Q: How does a binder hold on to a surface where small hydrophobic side chains on exposed strands lie among charged and polar groups? That is the problem at this site on a DUF1540 domain-containing protein from Eubacteriales.

The target sequence is: MSKINCSAITCSYNINGNCHSGAIKVDGAKPNNLKDVHCTSFISVHKNLKSDIQSECEHIVCNAIDCIHNKNSECSCYNIFVSGNDAKNFKQTNCCSFISK

The starting minibinder, 81 residues long, is: GKKVVVEIDRKNKKVRVFLDGRVVEVKYKELKEVVLGNYDVDVYASEKVVFVYARSLSDPDVVLIIYVRGPSPKRVEGEIN

Modelled complex:
Amino acid sequence: MSKINCSAITCSYNINGNCHSGAIKVDGAKPNNLKDVHCTSFISVHKNLKSDIQSECEHIVCNAIDCIHNKNSECSCYNIFVSGNDAKNFKQTNCCSFISK
Amino acid sequence: GKKVVVEIDRKNKKVRVFLDGRVVEVKYKELKEVVLGNYDVDVYASEKVVFVYARSLSDPDVVLIIYVRGPSPKRVEGEIN
């Protein structure tokens, strides 16, 4: 479905710049610019997840319905980029592939 | 912590999420974003994925993600602080 390239190496799902969460949530319900569209699935490398499954991300659930890639709350973009150098929380991550309609 | 239960009804294409004595029911392909007790809860399901995200309102570093792929489980449990 979708592939995620992500610079937030501080995220526990990040393996060599690729996301291995299986699925992520992107929150952009009221975006005025890129800084308002975040990967809310971000987890610091110092946190443990309760999920038993960790695989290459195949699904992006997203509430940014104004994005040209949004189809029924799923991202249709094959390859997205998330920025977040030195991110300590999800608000310091950004979906750089967001494009307003 | 608090127990999170996800019940997946693949026949009727819906999911129920139980947390903190509360419940939300979500139809497939409809992203639901609700507050259940002290938690922001996002639920999305389809034939290929069930995704439940919960984040504490008191501590944004407290997160639970339940990700279920494929047809096998009809009930999954997790725990959030």

A: It has to cover the nonpolar surface while giving partners to the polar groups it shields from water. Every structure and outcome here is computed, and none is confirmed by experiment.

Q: The starting design is the current lead. If we make Y44F and D61F in it, do we lose affinity?

A: No, predicted affinity is kept. Binder Phe44 rests against target Val61, Ser73 and Glu74 as the tyrosine does, but lacks the hydroxyl that hydrogen bonds to Glu74. In a binder loop, Phe61 takes over the aspartate's contact with target Lys47. The lead is unchanged.

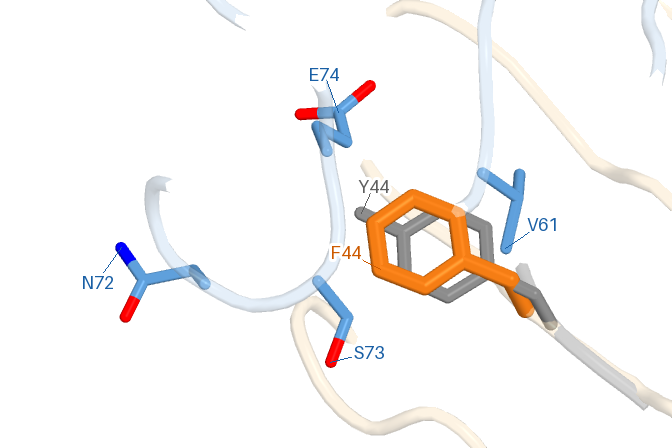
Y44F is shown with the old side chain in gray, the new one in orange, and target Val61, Asn72, Ser73 and Glu74 in blue. Throughout, dashed lines are the polar contacts of just the one model drawn; the description keeps to bonds found in a majority of the models.

Q: Does K48R hurt or help binding?

A: Neither, by prediction. Lysine and arginine are both long and positive, and from this binder loop either one lies against target His59. The lead keeps Lys48.

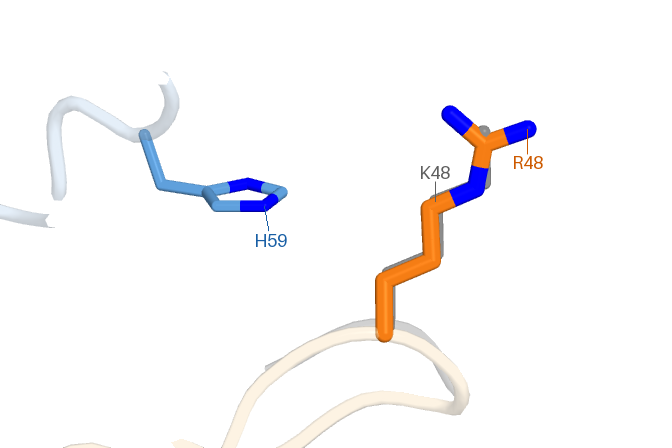
K48R is shown beside target His59.

Q: In which direction do Y44F and F51E shift affinity?

A: Downward; predicted affinity drops. In the lead, Phe51 on binder strand 6 covers target Ala23, Ile24, Lys25 and Val61. The variant cannot be placed reliably, so its contacts are unknown. Since Y44F is tolerated in another pairing, the likelier cause is putting a carboxylate over this largely nonpolar patch. Neither mutation is kept.

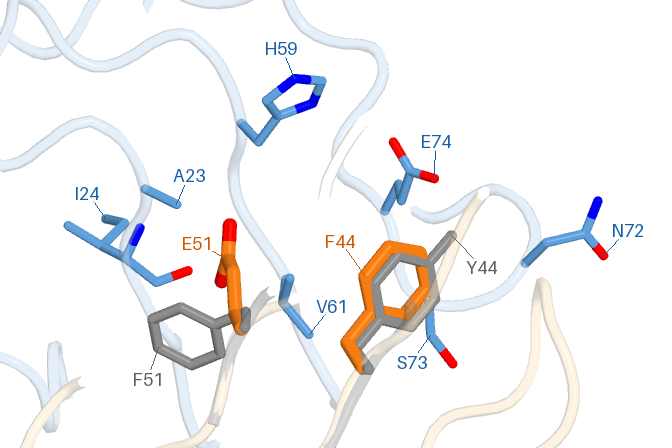
F51E and Y44F are laid onto the earlier design's pose, near target Ala23, Ile24, Val61 and Glu74.

Q: Would a variant with Y53E and P60I lose its grip on the target?

A: No, its modelled grip tightens greatly, and it becomes the current lead. On binder strand 6, Tyr53 hydrogen bonds to the backbone of target Thr40, whereas Glu53 bonds to both Thr40 and Ser41, polar residues well suited to a carboxylate. In a binder loop, Pro60 has no steady partner, but Ile60 leans on target Phe90 and Lys91. Nearby, binder Arg55 loses its hydrogen bond to target Thr40, and binder Val63 leaves target Ile43. Either mutation, or both, could supply the gain.

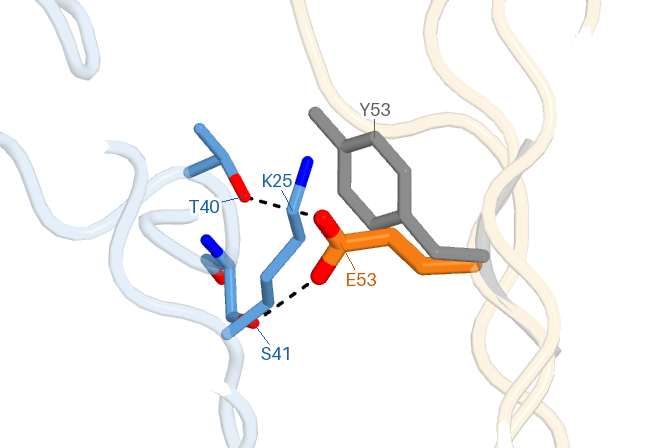
Y53E is shown with target Lys25, Thr40 and Ser41.

Q: Is V49F an improvement over the current lead?

A: Yes, a predicted improvement, and it is carried forward. Val49, on binder strand 6, reaches only target His59. Phenylalanine keeps that contact and extends to target Val61 and Glu74. This mutation comes alone, so it earns the credit, probably because the ring covers surface that valine is too short to reach.

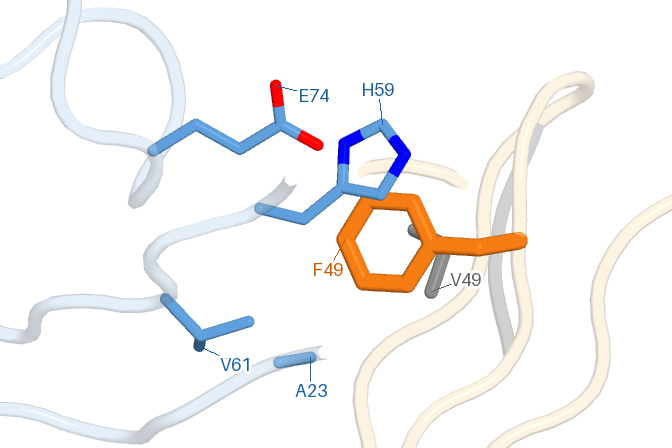
V49F is shown with target Ala23, His59, Val61 and Glu74.

Q: If the next step makes L31T and E33Y, do we lose affinity?

A: Yes, computed affinity falls sharply. Leu31, in a binder loop, nestles against target Val61, Asn63 and Ser73, which threonine only grazes. Glu33, on binder strand 4, forms a salt bridge with target Lys25 and a hydrogen bond to Asn63, while tyrosine finds no lasting contact. Nonpolar and polar interactions go together, so the blame cannot be divided. The lead stands.

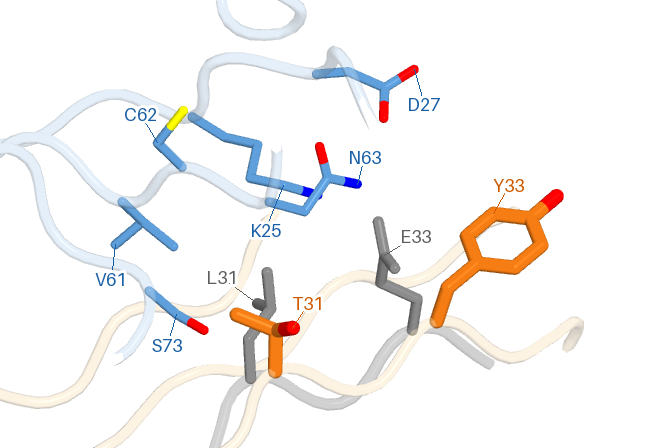
L31T and E33Y are shown with target Lys25, Val61, Asn63 and Ser73.

Q: Say whether S46T with R69K hurts or helps binding.

A: The pair is predicted to help, and both join the current lead. Serine or threonine at binder position 46 only brushes target Glu74, and arginine or lysine at position 69, on binder strand 7, forms a salt bridge with target Glu58. The contacts do not explain the gain.

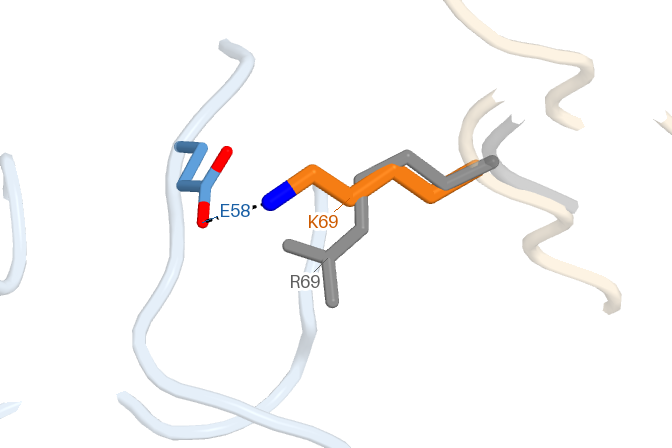
R69K is shown beside target Glu58.

Q: Which way do K29Y and F49K move affinity?

A: Steeply downward, in the prediction. Binder Lys29 skims target Asn72 from a loop, and Tyr29 has no stable contact. Binder Lys49 still meets target His59 and gains a salt bridge with Glu74, but gives up Val61. The new ion pair may be a poor substitute for the ring's coverage, though K29Y could contribute too. Both are set aside.

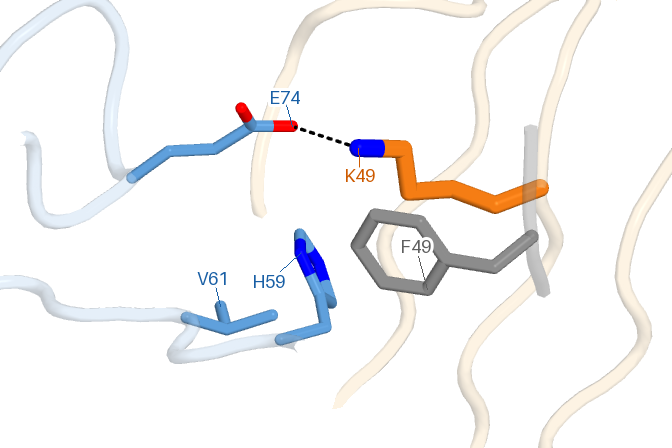
F49K is shown with target His59, Val61 and Glu74.

Q: Would the F51L variant lose grip?

A: Yes, its grip is expected to loosen. Binder Leu51 still touches target Ala23, Ile24 and Val61, but no longer Lys25. Being hydrophobic is apparently not enough here: the broad ring seems to span the patch better than leucine or the earlier glutamate. Phe51 stays.

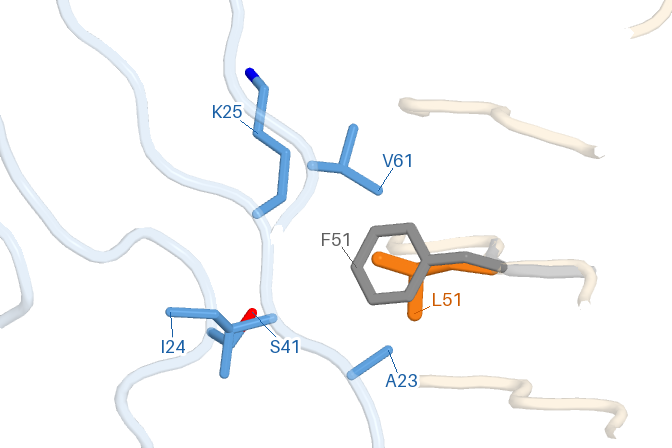
F51L is shown with target Ala23, Ile24, Lys25 and Val61.

Q: Do D42Y and Y67L improve on the current lead?

A: No, they are a large predicted setback. Asp42, on binder strand 5, pairs its charge with target Lys25, which tyrosine can only lie against. On binder strand 7, Leu67 retains the tyrosine's contacts with target Gly22 and Ala23 but misses His59. Binder Glu33 also loses its bonds to target Lys25 and Asn63, while that lysine pairs with binder Glu53. Disturbing this polar network may be part of the cost. Neither mutation is adopted.

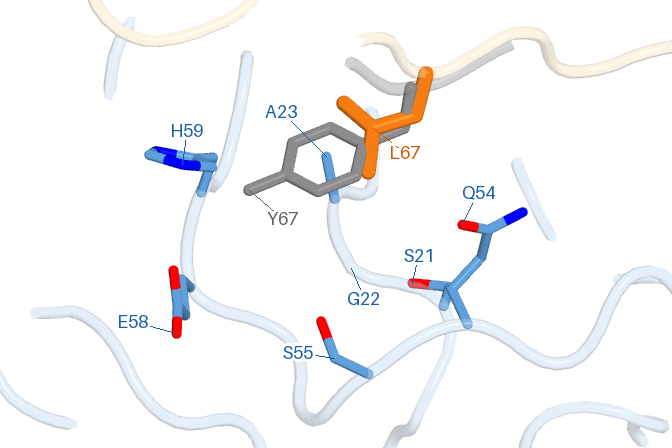
Y67L is shown with target Gly22, Ala23, Glu58 and His59.

Q: If we make E33D and I65L, do we lose affinity?

A: Yes, modelled affinity falls. Binder Asp33 has glutamate's charge but is one carbon shorter, and it hardly reaches target Lys25, losing both the salt bridge and the bond to Asn63. On binder strand 7, Leu65 holds on to target Tyr13 but drops isoleucine's contact with Ser41. Reach and shape seem to matter even in conservative swaps, and the lead stays as it is.

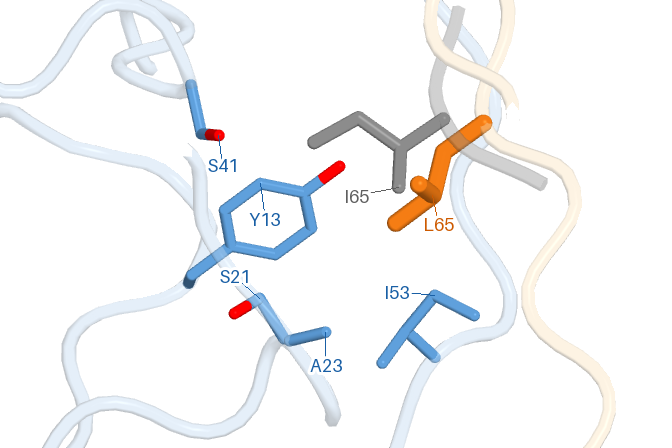
I65L is shown with target Tyr13, Ser21, Ala23 and Ser41.

Q: Does I60L with V63E hurt or help?

A: Neither; predicted binding is about the same. Binder Leu60 sits against target Asn89, Phe90 and Lys91, just as Ile60 now does. On binder strand 7, Glu63 trades valine's contact with target Ile43 for a salt bridge with target Lys47. These positions appear to allow some variety, but the lead keeps Ile60 and Val63.

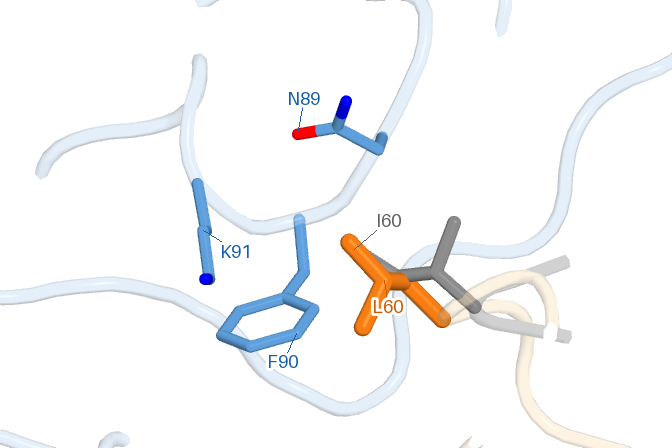
I60L is shown with target Asn89, Phe90 and Lys91.

Q: Predict the direction in which L31A and E33V shift affinity.

A: Downward, with a large drop expected. Of leucine's target partners, binder Ala31 retains only a faint touch on Ser73. Binder Val33 scarcely meets target Lys25 and has no side-chain group for a salt bridge or hydrogen bond. As before, these positions change together, so their costs are not separated. The lead is retained.

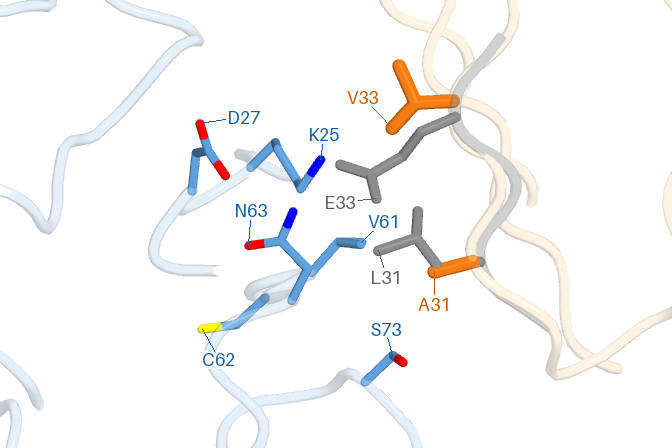
L31A and E33V are shown with target Lys25, Val61, Asn63 and Ser73.

Q: With F49L and Y67I, would the binder lose grip?

A: Yes, its computed grip loosens. Binder Leu49 contacts target His59 but not Val61 or Glu74, and binder Ile67 contacts target Gly22 and Ala23 but not His59. Each swaps a ring for a smaller branched side chain, so reduced coverage is a plausible cause. Both rings stay in the lead.

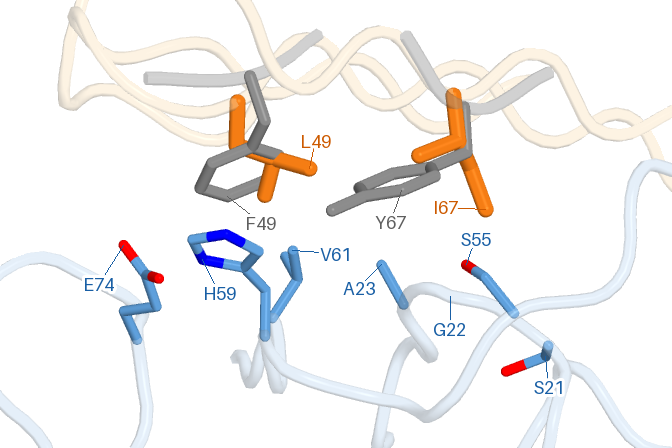
Y67I and F49L are shown with target Gly22, Ala23, His59, Val61 and Glu74.

Q: Is L31F an improvement over the current lead?

A: No, predicted binding is far weaker. Binder Phe31 still meets target Val61 and Asn63, but leaves Ser73 and touches Lys25, while binder Glu33 no longer fits closely against target Asn63. The ring may be crowding its polar neighbours. This step shows that position 31 matters by itself in the predictions, and Leu31 stays.

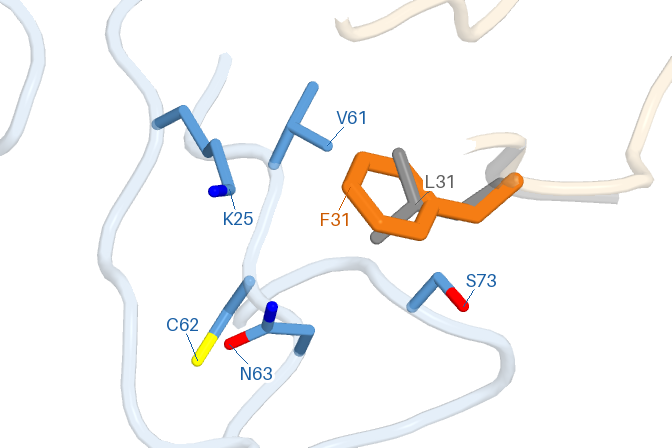
L31F is shown with target Lys25, Val61, Asn63 and Ser73.

Q: If we make F49V and E53Y, do we lose affinity?

A: Yes, predicted affinity falls a long way. Both mutations restore starting residues. Binder Val49 again reaches only target His59. Binder Tyr53 still touches target Thr40 and Ser41, with hydrogen bonds to their backbone. The loss looks larger than the earlier gain from V49F alone, hinting that Glu53 contributes as well, though no step isolates it. The lead is unchanged.

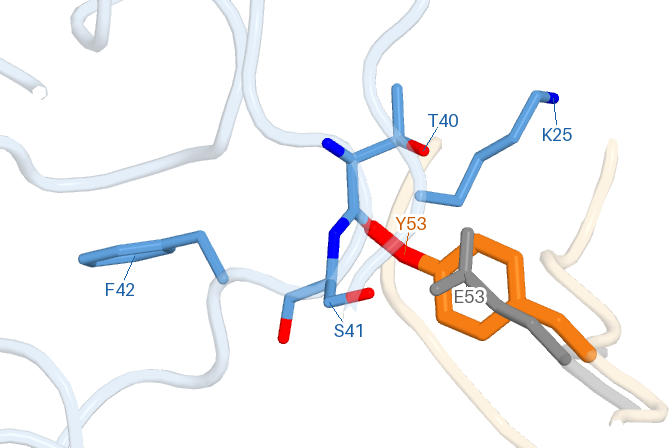
E53Y is shown with target Lys25, Thr40, Ser41 and Phe42.

Q: Which design comes out best overall?

A: The one carrying S46T, V49F, Y53E, P60I and R69K. It is predicted to bind far better than the starting design, and its interface is modelled with confidence.

Its sequence is: GKKVVVEIDRKNKKVRVFLDGRVVEVKYKELKEVVLGNYDVDVYATEKFVFVEARSLSDIDVVLIIYVKGPSPKRVEGEIN

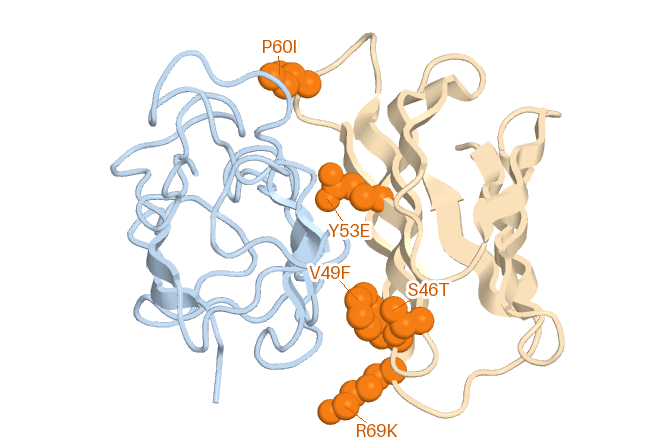
The whole final complex is shown with the target in pale blue, the binder in pale orange, and side chains that differ from the start as orange spheres.

Q: So what does this target want from a binder?

A: The predictions favor nonpolar cover around target Val61, sized to each position. That means aromatic rings at binder positions 49 and 51, but leucine at 31, where a ring does much worse. Single mutations support all three choices.

The remaining evidence comes mostly from paired mutations and is less certain. It favors binder Glu33 and Asp42 as acidic partners for target Lys25, binder Glu53 beside target Thr40 and Ser41, a branched hydrophobe at binder position 60 against target Phe90, and binder Tyr67 across target Gly22, Ala23 and His59. The best design also sets binder Lys69 opposite target Glu58. Binder positions 44, 48, 61 and 63 appear more forgiving.

The predictions argue against shrinking the rings at 49 and 51 or replacing them with charges, changing the size of Leu31, and shortening or neutralizing the acids that reach target Lys25.